Q: What are the target and the starting binder?

A: The target is the ATP-dependent Clp protease adapter protein ClpS from a Chloroflexota bacterium, possibly a single domain of it: MVESDVRLEVNREEETSVETERELELVVGPATGDRGRVLLHNDDVTTMDFVVFVLRSVFELSGERAEDVMLAAHLRGIAYVATYPLEEAKYRVGQAHALARAEGFPLTLTIEPED

The binder is a nanobody of 126 residues: QVQLVESGGGLVQPGGSLRLSCAASGSISNVYISGWYRQAPGKQRELVAHITRRGSTDYADSVKGRFTISRDNAKNTVYLQMNSLKPEDTAVYYCNEHRRRDGDDTILFSSLEESWGQGTQVTVSS

Predicted complex (target, then binder):
């Protein structure tokens, strides 16, 4: 009964795999490494303050860096946020999307493989 | 309505330098991004450089290492220092700003107001 650690790890990986499939539509480009580059996409509904809040709270950017990233997405439609190990990137993007959807915002981040 | 006035254009030989200025009216606290674009005859307007209110800069590949954008907040003026000029830099140069509207309105991610100057001619010719 104490030896159920293996079962627990398998169950977590299965749960993670299922949730990862729902988020794979947000990954662009071929997956070629174990790290992911998180990208922020512009939209015309989400407020600037909310974008900066997510970048600071979920992606741990400084306030100055968060504003610069937000403005880059405004100018170009898309901007680089940060790079993480791939599973961490998926987790953080999922958190950001959950916060956004709770506020009714269509804010979208994607992950591309690091070269 | 915000007024943007470019100056500093002119005729210069290849390898020369010019400094463009863009003086802006209105409150500098509302400006998020200042930039320079250019348009050569028969071509579309293209980005040259941007600077954010925090000082982060970005440049077109064709001008990196030769052009420098800077901002003087006290004078509400943005500069483009253009060095090692080439004939292909010949164009009308326009400054622009992305600004929040005056007041307390919530600002949407995509809704900064864009303002443009009238342009200043740069001609690089031997």

Residues are numbered sequentially along each chain, without an antibody numbering scheme. Every structure and binding outcome here is a computational prediction, with nothing measured.

Q: What does the site look like?

A: On the target, a helix presents acidic Glu64, Glu67 and Asp68, followed by Leu71, His74, Leu75 and Arg76. The binder's CDR1 and CDR2 lie against it. In CDR3, Phe109 sits among target residues including Leu40, Val51 and Met70, beside the target loop running from Asn42 to Thr47.

Each step is compared with the reference, meaning the best design so far.

Q: What does I33T+I107V do to the starting binder?

A: It is expected to reduce affinity, so the reference stays. Binder Ile33 touches target Leu71 and Leu75, while binder Ile107 rests on target Met48. Both replacements are smaller and may cover these nonpolar residues less well. However, the variant has no reliable modelled pose, and neither mutation can be blamed alone.

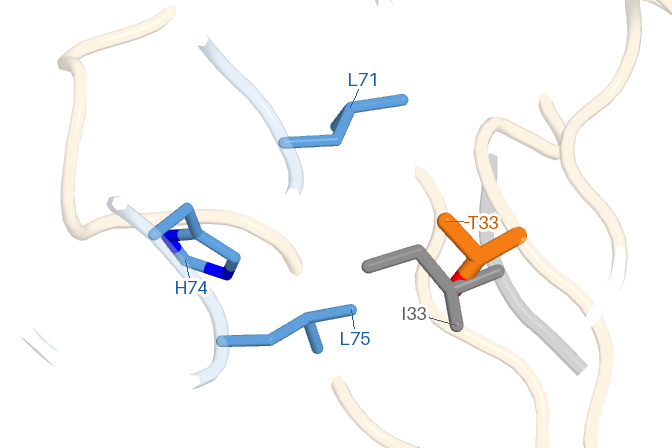
I33T near target Leu71, His74 and Leu75, with the old side chain gray, the new one orange and target residues blue. Only one of the repeated predictions is pictured each time, with dashes for its possible hydrogen bonds; the text goes by what most predictions agree on, which may be fewer bonds.

Q: What about R54N in CDR2?

A: This is expected to enhance affinity greatly, and it becomes the reference. Binder Arg54 lies against target Glu64 and forms a salt bridge with Glu67. Asparagine keeps the Glu64 contact and hydrogen-bonds to both Glu67 and Asp68. Binder Tyr32 and Thr52 also gain contacts with this helix, although Ser56 and Ser110 each lose a hydrogen bond. A compact amide seems to fit the acidic patch better than a long, flexible cation.

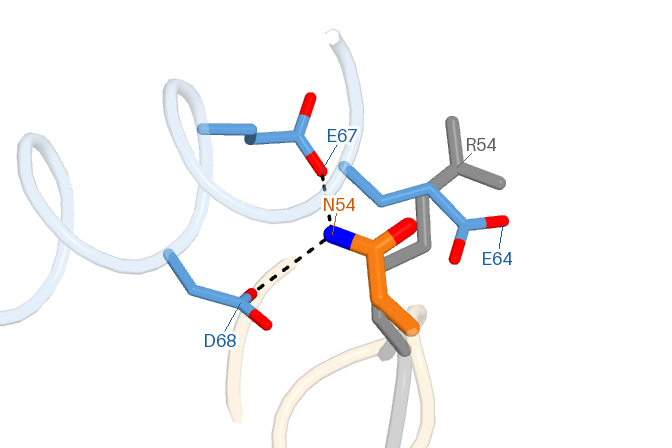
R54N beside target Glu64, Glu67 and Asp68.

Q: How does T52K fare?

A: A large reduction in affinity is expected, and the mutation is dropped. Binder Thr52 hydrogen-bonds to target Asp68 and fits against Asp68 and Leu71. The lysine variant cannot be placed with confidence. Its charge complements the patch, but its length may be too much for this close contact.

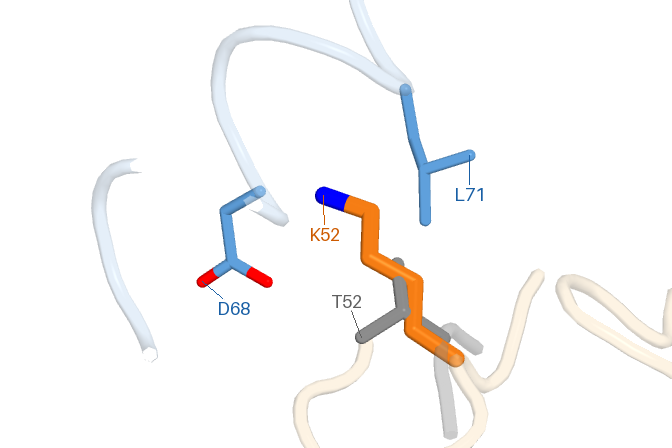
T52K with target Asp68 and Leu71.

Q: And I33M+F109W?

A: The pair is expected to reduce affinity sharply and is not kept. Binder Met33 retains target Leu75 but loses Leu71. Binder Trp109 keeps the phenylalanine's contacts, reaches target Asp43 and Leu107, and hydrogen-bonds to the Met70 backbone. Meanwhile, binder His98 and Thr106 lose contacts. The larger ring may displace its neighbors, or losing Leu71 may be costly. Extra contacts at one position need not improve the whole interface.

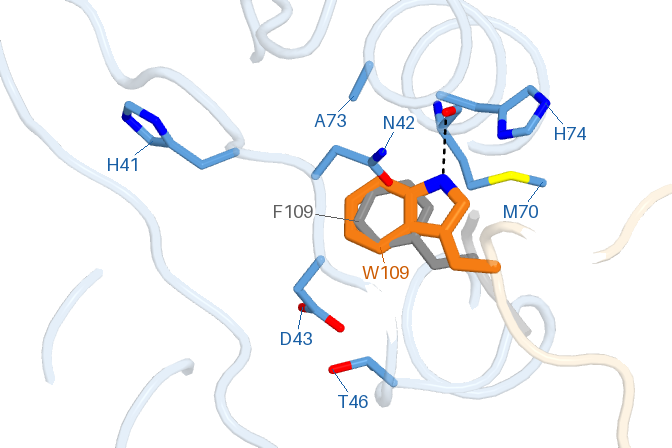
F109W among target His41, Asn42, Asp43, Thr46, Met70, Ala73 and His74.

Q: What happens with H98W+T106R?

A: Expected affinity falls greatly, leaving the reference in place. Binder His98 hydrogen-bonds to target His74 and touches Leu75. Tryptophan touches both but lacks the hydrogen bond. Binder residue 106 meets target Thr47 before and after, while binder Asn54 loses its packing against Asp68. The missing hydrogen bond is a plausible cause, though this step does not isolate it.

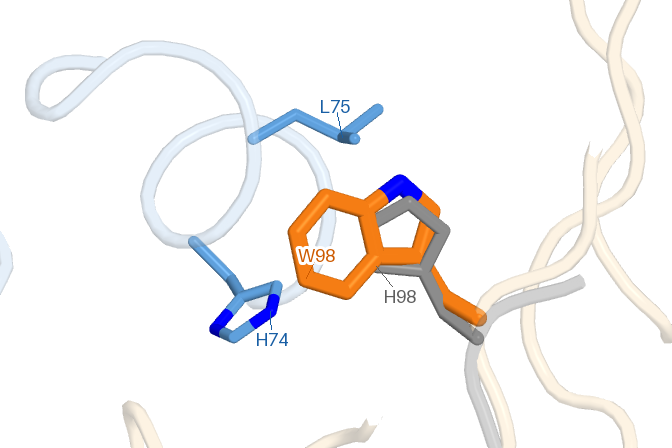
H98W next to target His74 and Leu75.

Q: What is the prediction for N54S+L112I?

A: It is expected to reduce affinity severely, so neither mutation stays. In the reference, binder Asn54 bonds to target Glu67 and Asp68, and binder Leu112 lies against target Met48 and His74. No dependable pose emerges for the variant. Serine may be too short to span both acids, and isoleucine's branching near the backbone may fit poorly.

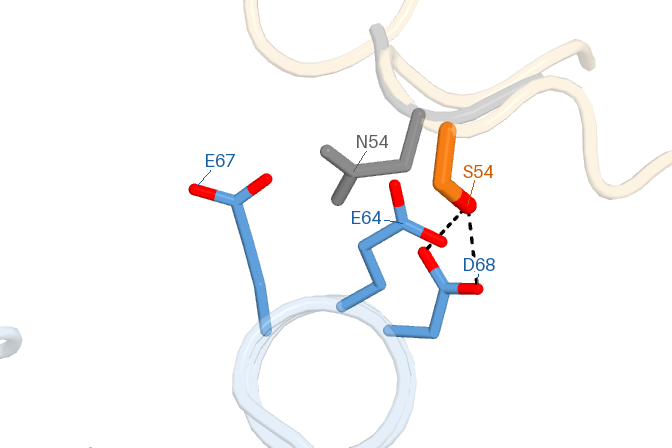
N54S with target Glu64, Glu67 and Asp68.

Q: What does S110G do?

A: Expected affinity is essentially unchanged, and the reference keeps Ser110. The serine touches target Asp44, whereas glycine makes a backbone hydrogen bond with target Asp43. Binder Leu108 also picks up target Thr47. These gains and losses may roughly cancel.

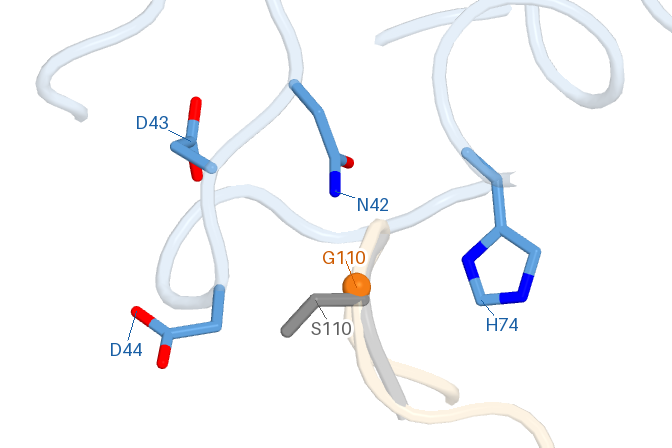
S110G near target Asn42, Asp43, Asp44 and His74.

Q: How about L108K?

A: It is expected to leave affinity about the same and is not adopted. Binder Leu108 only grazes the target loop, while lysine settles against Asp44 and Val45. Other contacts shift both ways: binder Phe109, for example, gains target Met48 but loses Leu40 and His41. The rearrangement seems to bring no net benefit.

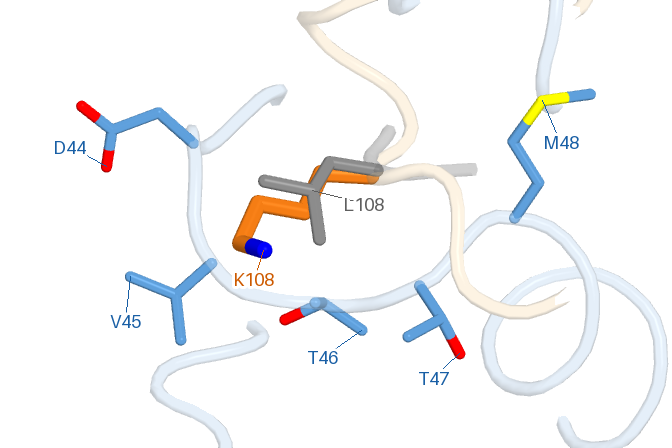
L108K alongside target Asp44 through Met48.

Q: What comes of R53S+I107G?

A: A steep reduction in affinity is expected, so the reference holds. Binder Arg53 forms a salt bridge with target Glu67, and binder Ile107 meets target Met48 through both packing and a backbone hydrogen bond. The mutations remove a charge and a nonpolar side chain. Either loss could matter, but the variant's pose is too uncertain to interpret.

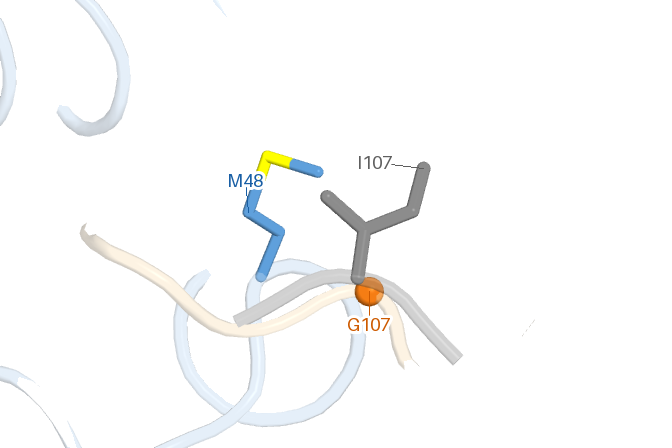
I107G beside target Met48.

Q: And S56I+I107E?

A: This step is expected to reduce affinity greatly and is discarded. Binder Ile56 contacts target Asp68, which serine hardly reaches, and binder Glu107 preserves the contacts with target Met48. Elsewhere in the binder, Arg100 gains a salt bridge to target Asp49, while His98 and Thr106 lose packing. The contacts alone do not explain the drop. One possibility is mismatched chemistry, with a hydrocarbon against an acid and an acid against methionine.

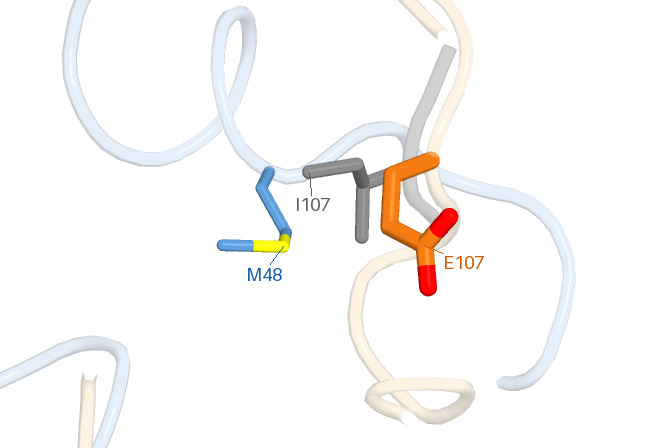
I107E with target Met48.

Q: How does H50P+I107L turn out?

A: It is expected to enhance affinity, and both mutations join R54N in the reference. Binder Pro50 touches target Leu75 as histidine does, and binder Leu107 keeps isoleucine's interactions with target Met48. The binder's framework residue Leu47 now reaches Leu75 too, while its Tyr32 loses Met48. More nonpolar surroundings for Leu75 may help, but the credit belongs to the pair.

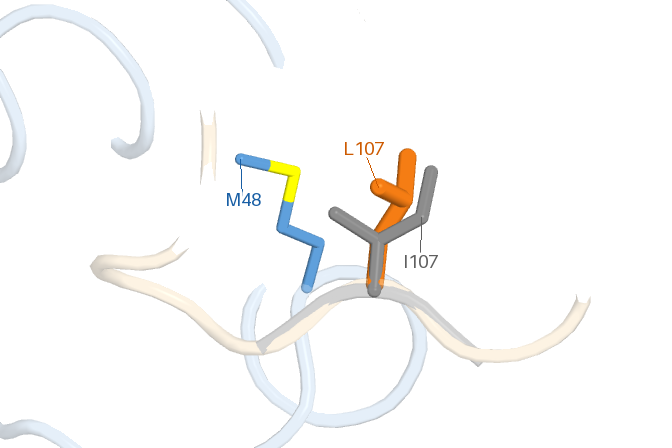
I107L next to target Met48.

Q: What does L108G do on that background?

A: Little change in affinity is expected, so the reference retains Leu108. Both leucine and glycine merely skim the target loop, suggesting that this side chain contributes little. Binder Tyr32 and Arg100 gain contact with target Met48, and Arg100 pairs with Asp49, while binder Phe109 loses target Ala73.

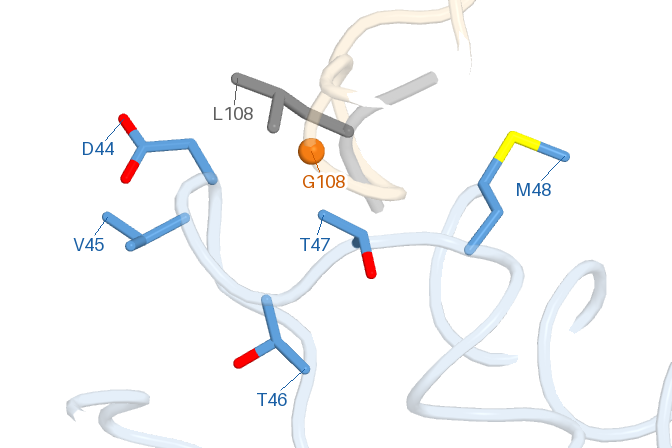
L108G alongside target Asp44 through Met48.

Q: And the combination L108G+S110G?

A: Together they are expected to enhance affinity, and both are carried forward. Binder Gly108 still has little contact with the target. Gly110 trades serine's contact with target Asp44 for backbone hydrogen bonds to Asn42 and Asp43. Binder Tyr32 and Phe109 gain target Met48, though Phe109 loses Ala73.

Two glycines flanking Phe109 may let the backbone settle more closely against the target loop. Each is neutral alone, which suggests cooperation, although the S110G step uses a reference without H50P+I107L.

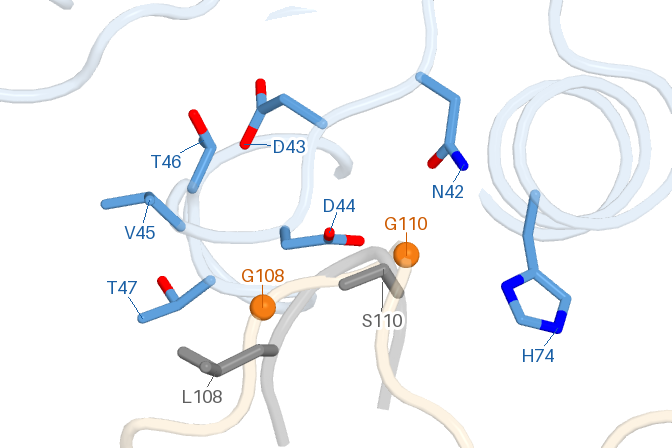
L108G+S110G with target Asn42 through Thr47 and His74.

Q: What about S111M?

A: Affinity is expected to hold roughly steady, and the mutation is left out. Binder Ser111 sits at the fringe of target Asp44 and His74. Methionine makes fuller contact with Asp44, and binder Arg100 gains a salt bridge to target Asp49. These peripheral additions appear to be worth little.

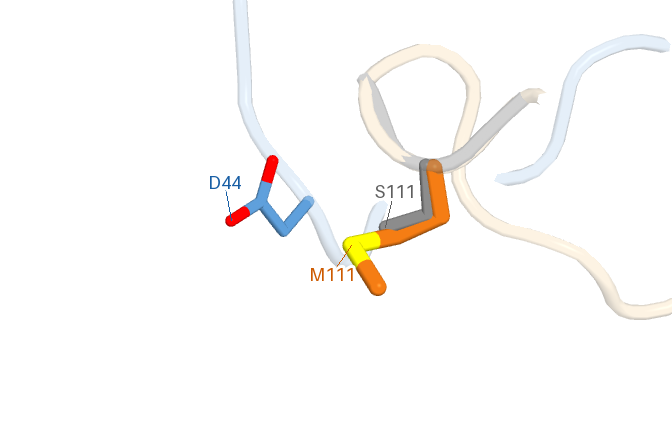
S111M beside target Asp44.

Q: How does Y32F+G110N compare?

A: It is expected to reduce affinity greatly, so the reference stands. Binder Phe32 keeps tyrosine's contacts with target Met48, Glu67 and Leu71. Binder Asn110 touches and hydrogen-bonds to target Asn42 and Asp44, but glycine's backbone bonds disappear. Side-chain bonds may be a poor substitute for that backbone fit, although losing the tyrosine hydroxyl could also matter.

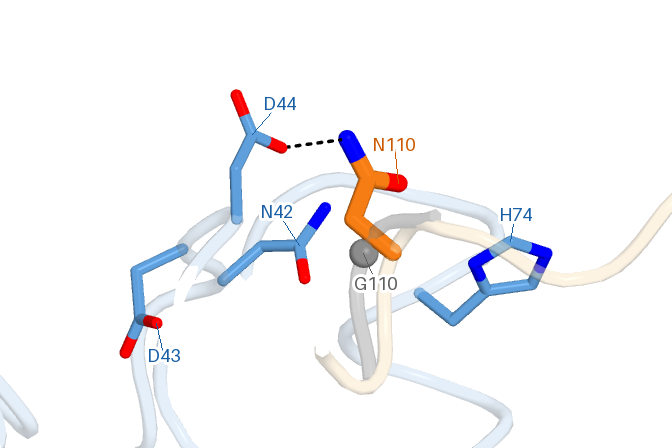
G110N near target Asn42, Asp43, Asp44 and His74.

Q: What follows from D105Y+G110S?

A: Reduced affinity is expected, and the pair is set aside. Binder residue 105 makes only marginal contact in either form. Ser110 gives up the backbone bonds to target Asn42 and Asp43 and scarcely reaches Asp44, while binder Phe109 loses target Leu40 and Leu107. This is consistent with glycine helping to seat the ring, but an effect of D105Y cannot be excluded.

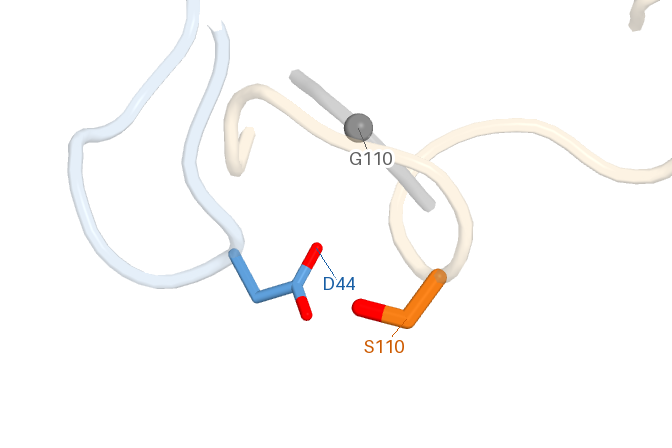
G110S near target Asp44, with the old binder superimposed on the new pose.

Q: What does R100P+L107I do?

A: No appreciable change in affinity is expected, and neither mutation is kept. In this reference, binder Leu107 only brushes target Thr46, Thr47 and Met48, and isoleucine does likewise. Binder residue 100 is similarly marginal near Met48, as arginine or proline. Such light contact may explain the tolerance.

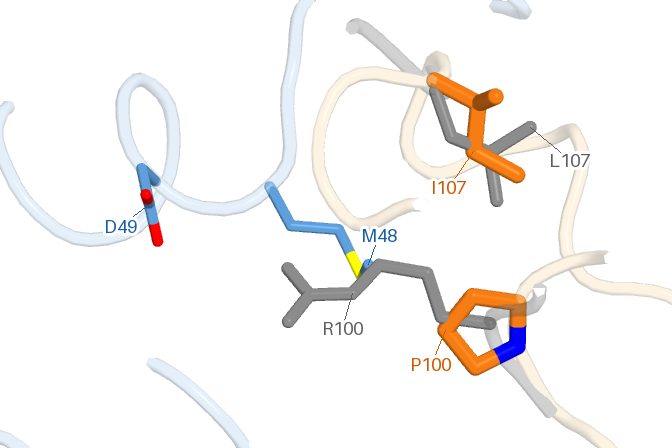
R100P+L107I with target Met48 and Asp49.

Q: Which design is best overall?

A: The one carrying H50P+R54N+I107L+L108G+S110G, a set expected to enhance affinity greatly over the start: QVQLVESGGGLVQPGGSLRLSCAASGSISNVYISGWYRQAPGKQRELVAPITRNGSTDYADSVKGRFTISRDNAKNTVYLQMNSLKPEDTAVYYCNEHRRRDGDDTLGFGSLEESWGQGTQVTVSS

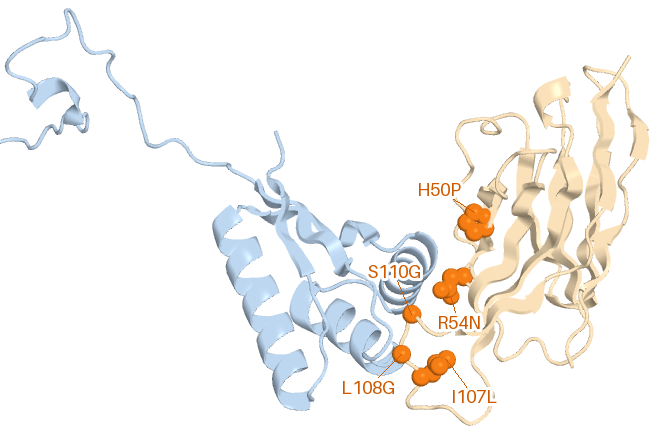
The whole final complex, with the target pale blue, the binder pale orange and side chains that differ from the start as orange spheres.

Q: What does this target want from a binder?

A: At the target's acidic patch, the predictions favor well-placed hydrogen bonds from binder Thr52 and Asn54, alongside the Arg53 salt bridge. Positive charge alone is insufficient, since lysine at 52 and arginine at 54 both fare much worse.

Around target Leu71 and Leu75, the favored design supplies nonpolar surface through Tyr32, Ile33, Leu47 and Pro50. Its Asp58 pairs with target Arg76, its His98 hydrogen-bonds to target His74, and its Leu112 covers target Met48 and His74.

In CDR3, the predictions favor Phe109 in the target's pocket, flanked by glycines, with backbone hydrogen bonds to the target loop. Binder position 107 appears to accept leucine or isoleucine, while added contacts from 108 or 111 bring no expected gain.

The predictions argue against larger rings at binder 98 and 109, replacing Ile33, shrinking or charging 107, and restoring a side chain at 110 once both glycines are present. These cautions come from paired mutations, so each remains tentative.